The target is Peptidase M23 from Bacteroidota, and the sequence shown may be only one domain of it.

Target sequence: MKNTYTKLLALSVFSATAFIACDSPAKKVEHATENLSEAKAELSQAQKDSVLDYETFKNESELRIAKNEEFIMAYKERMKKTKKELKEADQKMVDELEQKNINMRKKIEEFRTDGKDKWVDFKIEFNHDMDELGSAIKDLTVKNTH

Starting binder, a 63-residue minibinder: SSEEVDRRIRELIQEAARLIEQGDYDEAKKILKKVVREAQEPFLRISALELLLKVAEEEAAAQ

In silico complex, binder last:
Amino acid sequence: MKNTYTKLLALSVFSATAFIACDSPAKKVEHATENLSEAKAELSQAQKDSVLDYETFKNESELRIAKNEEFIMAYKERMKKTKKELKEADQKMVDELEQKNINMRKKIEEFRTDGKDKWVDFKIEFNHDMDELGSAIKDLTVKNTH
Amino acid sequence: SSEEVDRRIRELIQEAARLIEQGDYDEAKKILKKVVREAQEPFLRISALELLLKVAEEEAAAQ
């Protein structure tokens, strides 16, 4: 440690006298102004990202809903062409799945964002319901036609 | 899970808000900058940035 202060003066310019660089009034204003400008720029970018996030999610969800409609329609057409009578239980299941798909379309179209947390929770629940619905539609319409 | 990550980020934002009310701006900024780096959801980043903006405005006005 003996001439360490001289060698640590490059380092201890940090600790005793240069670290006494507690921010001067002018330096505190500069840091606060830079923080303000940075925060405003990052906020603007995050707001743009949120618009894109909403539009992307809505568009992707509408495509999933349309794909579900295609599976149901193709199933109905195959049954019509083969003149195969659907059992009452199968017809009821098709109708229920079709109605659920219509309800999901209404949910995404009617969603009104009242707050940031509601959107995040909505997306989670919507995706979960879409995954379950998509699986059920494929089980009925694809597995029964191989 | 992403739900667990989001819950923890919401908790960090709440803690930062309490620190701002107590005037502990340096610790609040540390937490909020971490949230901005880590949050995947744009709305969670917006929440943290609004608090960072509040701190930056208060620090600027104090000069």
């Amino acid at each position: 440690m003996k001439n360490t202060y001289t060698k640590l003066l490059a380092l201890s310019v940090f600790s005793a006298t240069a670290f006494i660089a507690c921010d001067s009034p002018a330096k505190k204003v500069e840091h606060a102004t830079e923080n303000l400008s940075e925060a405003k720029a990052e906020l603007s970018q995050a707001q743009k990202d949120s618009v894109l996030d909403y539009e992307t999610f809505k568009n992707e969800s509408e495509l999933r809903i349309a794909k579900n409609e295609e599976f149901i329609m193709a199933y109905k057409e195959r049954m019509k062409k083969t003149k195969k009578e659907l059992k009452e239980a199968d017809q009821k299941m098709v109708d229920e799945l079709e109605q659920k798909n219509i309800n999901m379309r209404k949910k995404i179209e009617e969603f009104r964002t009242d707050g940031k947390d509601k959107w995040v929770d909505f997306k989670i629940e919507f995706n979960h319901d879409m995954d379950e619905l998509g699986s059920a539609i494929k089980d009925l319409t694809v597995k029964n036609t191989h | 899970s992403s739900e667990e990550v989001d819950r923890r980020i919401r908790e960090l934002i709440q803690e930062a808000a309490r620190l701002i009310e107590q005037g502990d701006y340096d610790e609040a900024k540390k937490i909020l900058k971490k949230v901005v780096r880590e949050a995947q959801e744009p709305f969670l980043r917006i929440s943290a940035l609004e608090l960072l903006l509040k701190v930056a405005e208060e620090e600027a006005a104090a000069q």

Nobody has made or tested any of these binders; the structures, the contacts and every effect on binding are computed predictions.

## Round 1: Gln63 to Asn

Gln63 is the binder's last residue, in a loop after helix 3, where it lay against the target's Lys28. The substitution kept the amide but shortened the side chain. With Gln63 to Asn in the sequence, affinity was predicted to be unchanged. Asn63 had no steady contact with the target, so the touch on Lys28 was probably worth little. The starting design remained the running best.

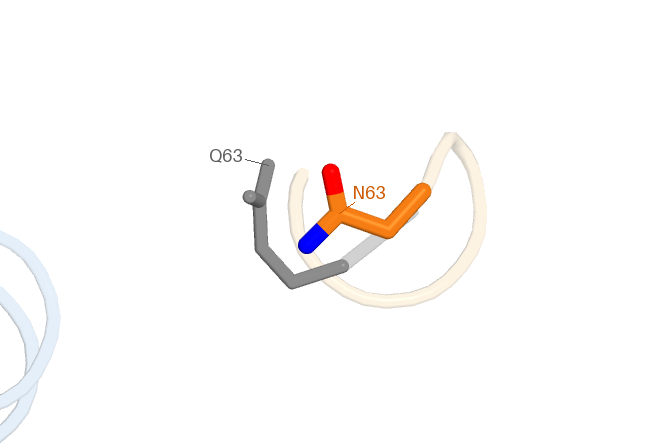
Gln63 to Asn, with the old side chain in gray and the new one in orange; target residues are blue in these close-ups, but none is near enough to be drawn here. Only one of the repeated predictions is pictured each time, with dashes for its possible hydrogen bonds; the text follows the consensus of the predictions, so the two can differ.

## Round 2: Glu41 to Met

Glu41 sits in the loop just before helix 3. It formed a salt bridge with the target's Lys123 and lay against Val120, though it was also close to Asp53, which carries the same negative charge. Met is similar in length but uncharged. What the Glu41 to Met variant did to predicted binding, relative to the running best, was reduce it by a large margin. The model no longer settled on a reliable placement, so there are no new contacts to read. Losing the charge partner of Lys123 is a plausible cause. Glu41 stayed.

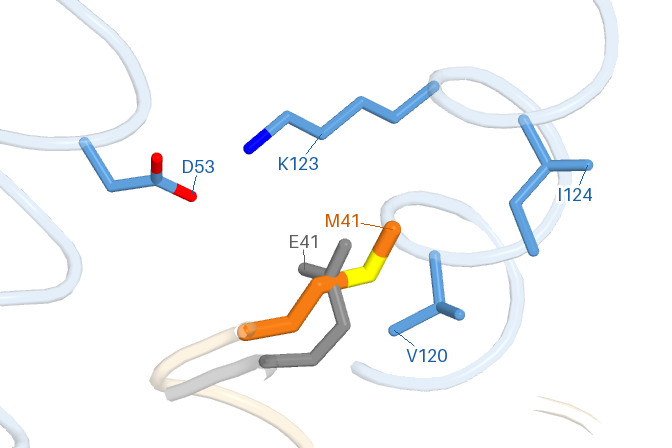
Glu41 to Met, with the target's Asp53, Val120, Lys123 and Ile124.

## Round 3: Glu3 to Met

Glu3, near the start of helix 1, rested against the target's Ile124 and had no charged partner there. Under Glu3 to Met, predicted affinity for the target held steady. Met3 touched the same Ile124. A nonpolar side chain suits an isoleucine in principle, but this spot seems to contribute too little for that to show. The substitution was not carried forward.

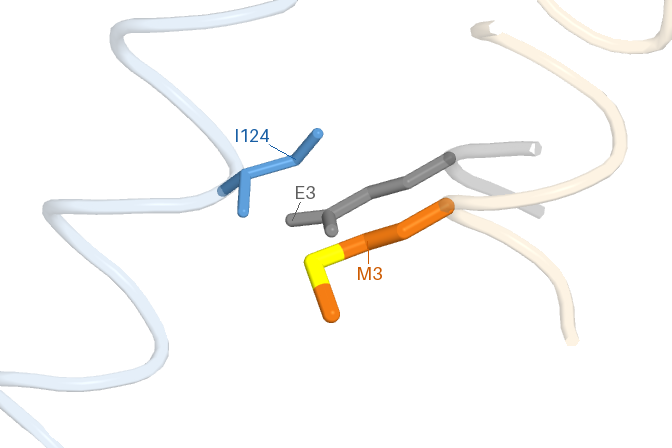
Glu3 to Met, beside the target's Ile124.

## Round 4: Phe43 to Val, Arg45 to Phe, Leu49 to Ala and Glu50 to Phe

All four positions are on helix 3. Phe43 packed on the target's Ser50, Lys116 and Trp119; Arg45 paired with Asp49; Leu49 packed on Glu42 and Leu43; and Glu50 touched Leu43 while forming a salt bridge with Lys116. The effect of the four substitutions on predicted binding, judged against the running best, was a large reduction. No dependable pose emerged. The set removed two salt bridges and trimmed two hydrophobic side chains, which may explain the drop, but nothing here separates one change from another. All four were dropped.

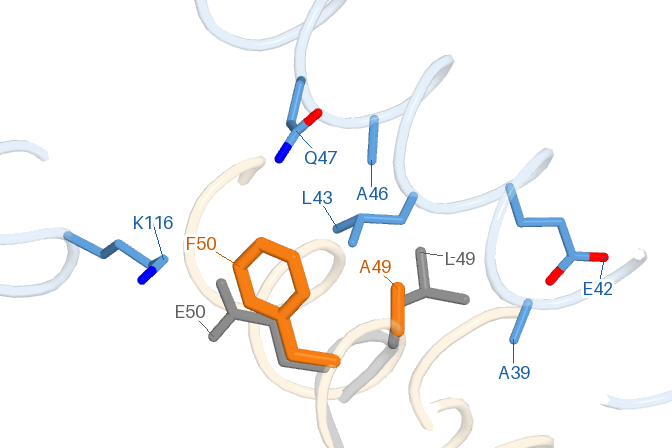
Glu50 to Phe and Leu49 to Ala, with the variant laid onto the earlier design's pose, near the target's Ala39, Glu42, Leu43, Ala46, Gln47 and Lys116.

## Round 5: Glu3 to Ala

This round returned to Glu3 and its contact with the target's Ile124, this time cutting the side chain back to a methyl group. Glu3 to Ala probably left the binder holding the target just as tightly, according to the prediction. Ala3 made only a faint contact with Ile124. As with Met, the result suggests that binding depends little on this position. Glu3 was kept.

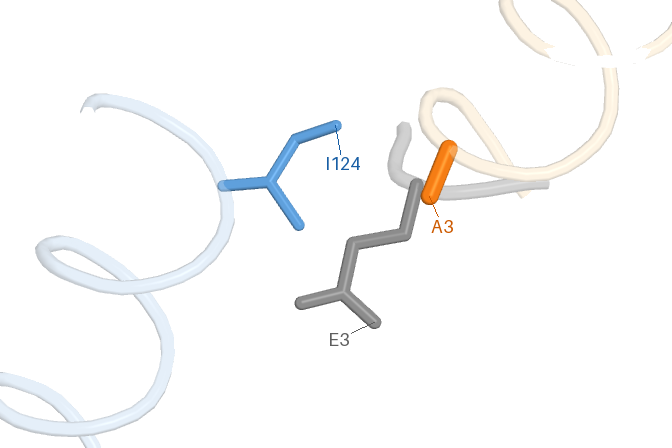
Glu3 to Ala, beside the target's Ile124.

## Round 6: Glu59 to Asn

Glu59 is near the end of helix 3 and had no steady contact with the target. The substitution replaced a negative charge with a neutral amide. Glu59 to Asn was expected to leave binding as it was. Asn59 made no steady contact either, which fits a position outside the working interface. The running best did not change.

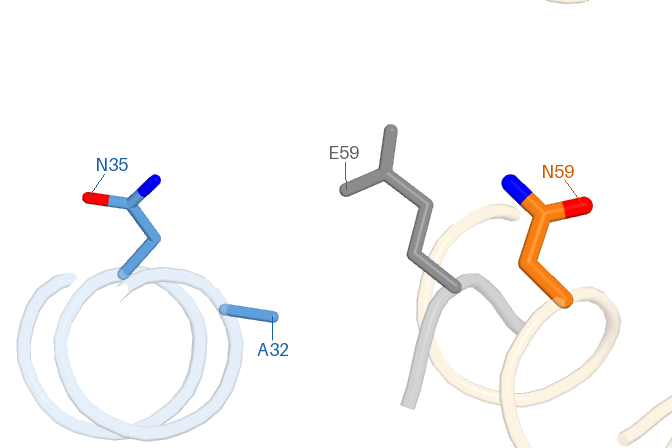
Glu59 to Asn, with the target's Ala32 and Asn35.

## Round 7: Glu41 to Val

Glu41 still bridged to the target's Lys123 and lay on Val120, with Asp53 close by. Val is shorter than Met and also uncharged. With Glu41 to Val in the sequence, affinity was predicted to be far lower. Once again there was no trustworthy pose to interpret. The loss of charge opposite Lys123 remains a reasonable suspect, since Val and Met share it. Glu41 stayed.

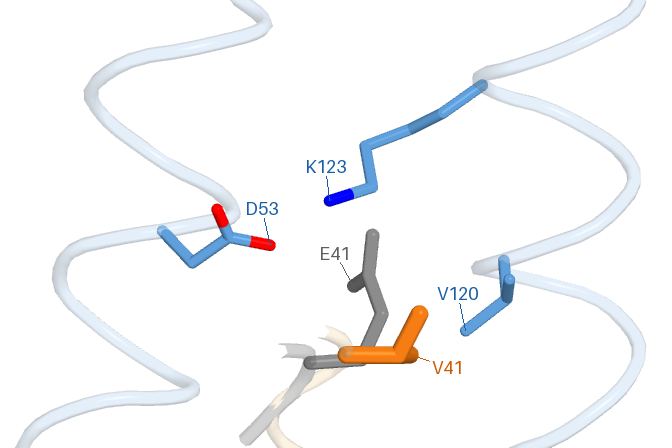
Glu41 to Val, with the variant laid onto the earlier design's pose, near the target's Asp53, Val120 and Lys123.

## Round 8: Leu52 to Tyr

Leu52, on helix 3, had no steady contact with the target. Tyr is larger and aromatic, with a hydroxyl at its tip. What the Leu52 to Tyr variant did to predicted binding, relative to the running best, was improve it. Tyr52 packed on the target's Ala39. Nearby, Leu49 also reached Ala39 and Leu53 reached Leu43, while Glu3 lost its touch on Ile124. The likely gain is extra nonpolar contact from the bigger side chain. Tyr52 was carried forward into the new running best.

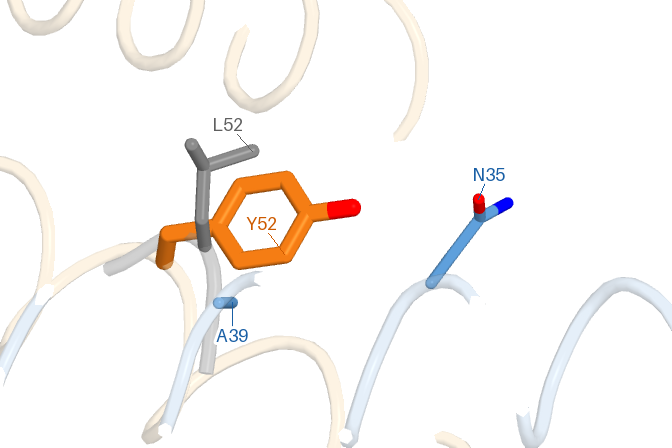
Leu52 to Tyr, with the target's Asn35 and Ala39.

## Round 9: Glu41 to Met, with Tyr52 in place

The substitution from round 2 was repeated in the new running best, where Glu41 had the same salt bridge with the target's Lys123, the same contact with Val120 and the same proximity to Asp53. Under Glu41 to Met, predicted affinity for the target went down, though less severely than before. This time the pose was readable: Met41 packed on Val120 and Lys123. Contact was preserved but the salt bridge was not, which probably accounts for the loss. Glu41 was retained.

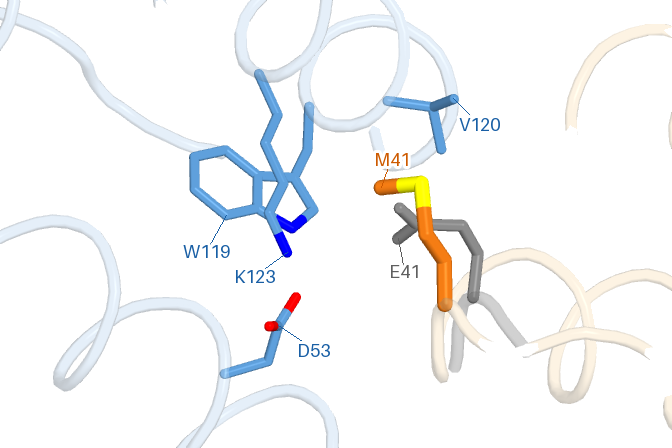
Glu41 to Met in the Tyr52 background, with the target's Asp53, Trp119, Val120 and Lys123.

## Round 10: Phe43 to Ile

Phe43, at the start of helix 3, packed on the target's Ser50, Lys116 and Trp119. Ile is smaller and not aromatic, but still hydrophobic. The effect of Phe43 to Ile on predicted binding, judged against the running best, was an improvement. Ile43 kept Lys116 and Trp119 and gave up Ser50. Elsewhere, Glu3 touched Ile124 again and Asp6 came to rest on Val120. Perhaps the smaller side chain let helix 1 sit closer, though the contacts alone cannot prove it. Ile43 joined Tyr52 in the running best.

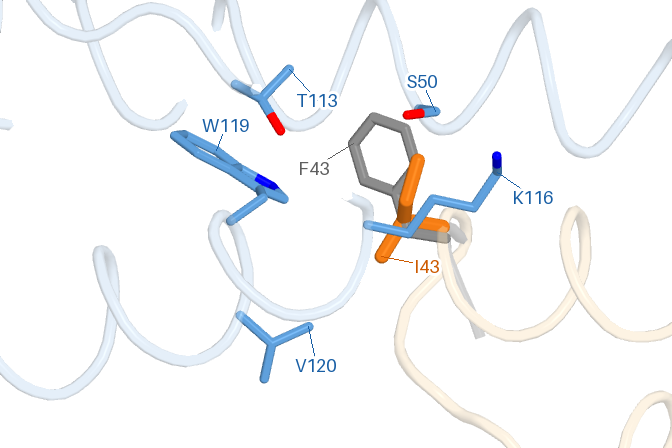
Phe43 to Ile, with the target's Ser50, Thr113, Lys116, Trp119 and Val120.

## Round 11: Val36 to His, Glu41 to Tyr, Pro42 to Asn and Ser47 to Glu

Val36, on helix 2, and Ser47, on helix 3, made only marginal contact with the target's Glu42 and Lys116 respectively. Glu41 held its salt bridge with Lys123, and Pro42 packed on Asp49, Ser50 and Asp53. The four substitutions together probably left the binder holding the target far less tightly, by the model's estimate. The pose was too uncertain to give new contacts. Losing the Glu41 charge may have contributed, as in the other rounds that changed it singly, but the set cannot assign blame. None was kept.

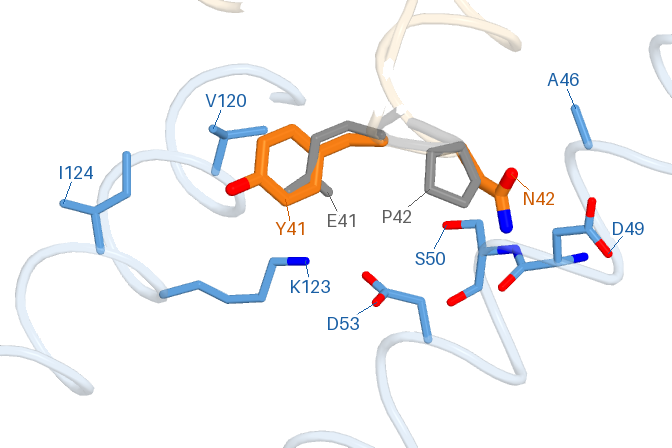
Pro42 to Asn and Glu41 to Tyr, with the variant laid onto the earlier design's pose, near the target's Ala46, Asp49, Ser50, Asp53, Val120, Lys123 and Ile124.

## Round 12: Ala60 to Ile

Ala60, near the end of helix 3, had no steady contact with the target. Ile offers a much larger hydrophobic surface. Ala60 to Ile was expected to leave binding about as it was. Ile60 did pack on the target's Ala32 and Leu36, and Gln63 picked up Val29. The added contacts are chemically sensible, yet they did not register as a gain, and the contacts do not say why. Ala60 stayed for the time being.

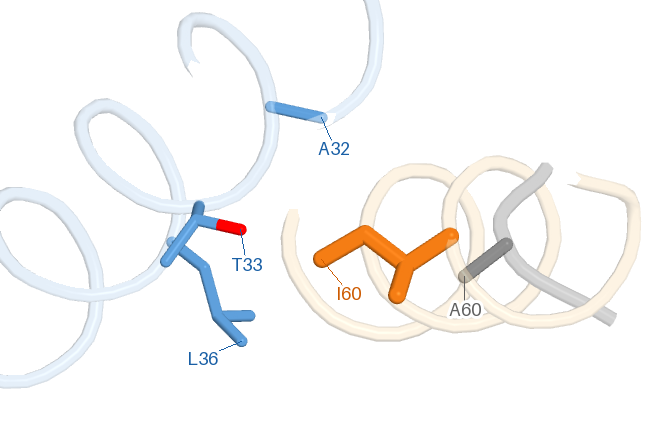
Ala60 to Ile, with the old binder laid onto the new pose, near the target's Ala32, Thr33 and Leu36.

## Round 13: Leu49 to Lys

Leu49, in the middle of helix 3, packed on the target's Ala39, Glu42 and Leu43. Lys is long and positively charged. With Leu49 to Lys in the sequence, affinity was predicted to be far lower. Lys49 did form a salt bridge with Glu42 and still touched Leu43, but the contact with Ala39 disappeared. So did Tyr52's hold on Ala39, Ile46's on Leu43 and Arg45's salt bridge with Asp49. A charge placed among nonpolar neighbors probably cost more than the new pairing returned. Leu49 was kept.

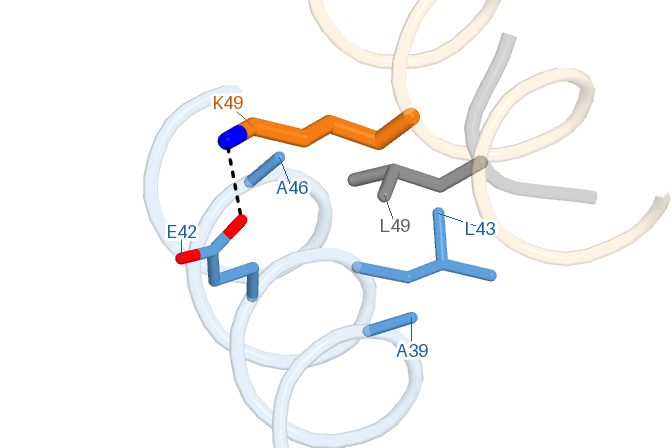
Leu49 to Lys, with the target's Ala39, Glu42, Leu43 and Ala46.

## Round 14: Ile46 to Val

Ile46, on helix 3, packed on the target's Leu43, Ala46, Gln47 and Lys116. Val has the same branched shape with one carbon fewer. What the Ile46 to Val variant did to predicted binding, relative to the running best, was essentially nothing. Val46 touched the same four residues, so the missing carbon was probably not important. Ile46 remained.

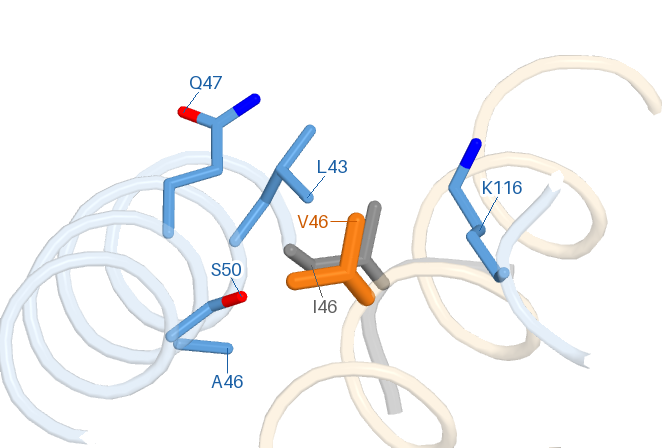
Ile46 to Val, with the target's Leu43, Ala46, Gln47, Ser50 and Lys116.

## Round 15: Asp6 to Val, Glu41 to Met, Leu53 to Ile and Ala60 to Ile

Asp6, on helix 1, rested on the target's Val120. Glu41 had its usual salt bridge with Lys123, Leu53 packed on Leu36, Ala39, Lys40 and Leu43, and Ala60 had no steady contact. Under these four substitutions, predicted affinity for the target went up. Val6 moved to Ile124, Met41 packed on Trp119, Val120 and Lys123, Ile53 kept all of Leu53's contacts, and Ile60 reached Ala32 and Leu36. Glu57 also gained a salt bridge with Lys40, and Gln63 touched Val29. More hydrophobic contact may have outweighed the lost Glu41 charge, but no single change can claim the credit. All four were carried forward.

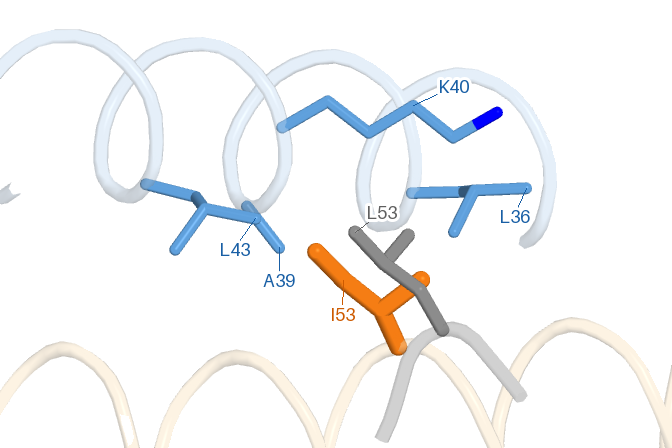
Leu53 to Ile, with the target's Leu36, Ala39, Lys40 and Leu43.

## Round 16: Glu3 to Lys, Arg10 to Met, Met41 to Gly and Ile46 to Leu

Arg10, on helix 1, formed salt bridges with the target's Asp117 and Asp121, hydrogen-bonded to the backbone of Asp117 and packed on Val120. Glu3 touched Ile124, Met41 covered Trp119, Val120 and Lys123, and Ile46 packed on Leu43, Ala46 and Gln47. The effect of this set on predicted binding, judged against the running best, was a large reduction. Met10 scarcely met the two aspartates and Gly41 had no steady contact, while Lys3 and Leu46 held their places. Salt bridges from Lys33 to Glu42 and from Arg45 to Asp49 also vanished. Losing Arg10's charge is a likely contributor, though it was not tested alone. The set was dropped.

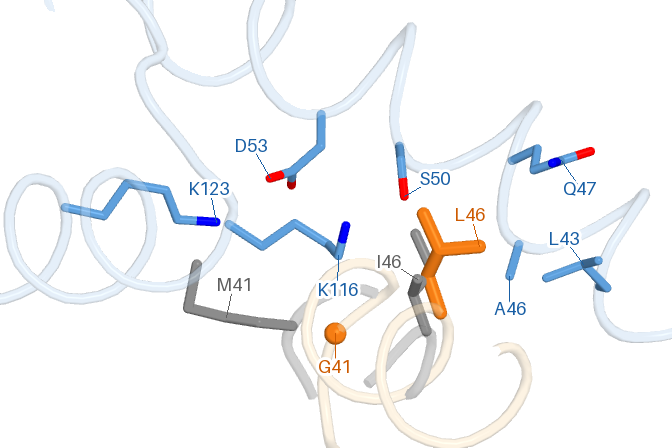
Ile46 to Leu and Met41 to Gly, with the target's Leu43, Ala46, Gln47, Ser50, Asp53, Lys116 and Lys123.

## Round 17: Asp26 to Phe, Pro42 to Lys, Leu49 to Met and Tyr52 to Ala

Asp26, on helix 2, had no steady contact with the target. Pro42 packed on Asp49, Ser50 and Asp53, Leu49 on Ala39, Glu42 and Leu43, and Tyr52 on Ala39. Together, the four substitutions probably left the binder holding the target far less tightly, as modelled. No reliable pose came out. Removing Tyr52's aromatic ring may have hurt, given the gain predicted when it arrived, but the four effects cannot be separated. The running best stood.

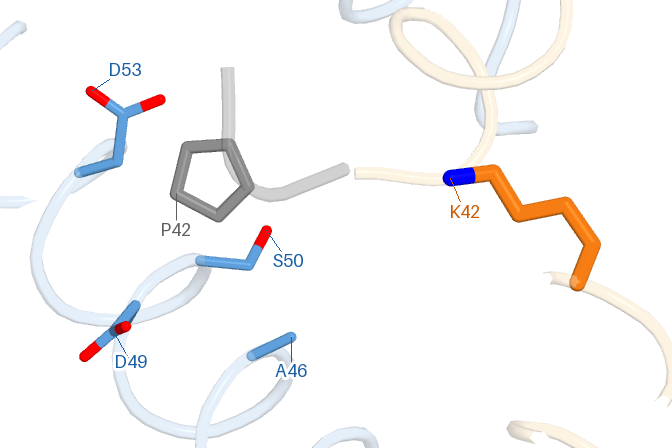
Pro42 to Lys, with the variant laid onto the earlier design's pose, near the target's Ala46, Asp49, Ser50 and Asp53.

## What this target wants from a binder

The overall best was the design from round 15. It carries Leu52 to Tyr, Phe43 to Ile, Asp6 to Val, Glu41 to Met, Leu53 to Ile and Ala60 to Ile, and is predicted to bind far better than the start.

Final binder: SSEEVVRRIRELIQEAARLIEQGDYDEAKKILKKVVREAQMPILRISALELYIKVAEEEIAAQ

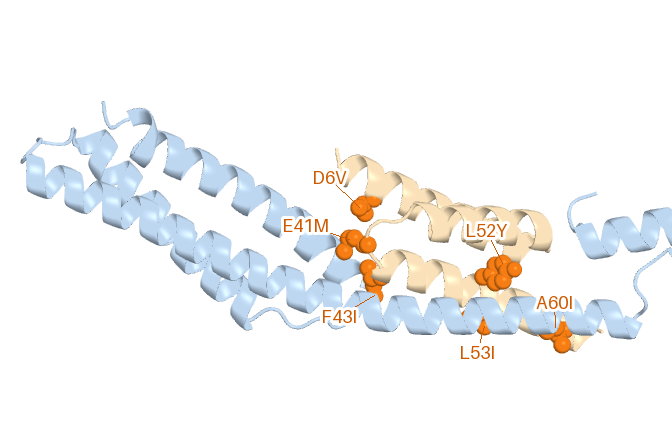
The whole final complex, with the target in pale blue, the binder in pale orange and the side chains that differ from the start as orange spheres.

The predictions favor a hydrophobic stripe along helix 3. Position 49 wants an uncharged, nonpolar side chain against the target's Ala39 and Leu43; Lys there was costly even with a new salt bridge. Position 46 accepts Ile or Val. Position 43 favors Ile over Phe beside Lys116 and Trp119, and position 52 favors Tyr over Leu, reaching Ala39. Ile at 53 and 60 fits the nonpolar surface around Leu36, but was neutral at 60 alone and untested alone at 53.

Around that stripe, charges should match. Arg10 faces Asp117 and Asp121, Arg45 faces Asp49, and Glu50 faces Lys116. Keeping them looks prudent, though each was replaced only within a losing set. The same caution covers Pro42.

Position 41 depends on its surroundings. Replacing Glu alone with Met or Val was predicted to hurt, yet Met belongs to the best design alongside three other changes. It is safer to judge that position together with its neighbors than to apply a fixed rule.

Positions 3, 59 and 63 offer little leverage: the single substitutions tried there changed almost nothing.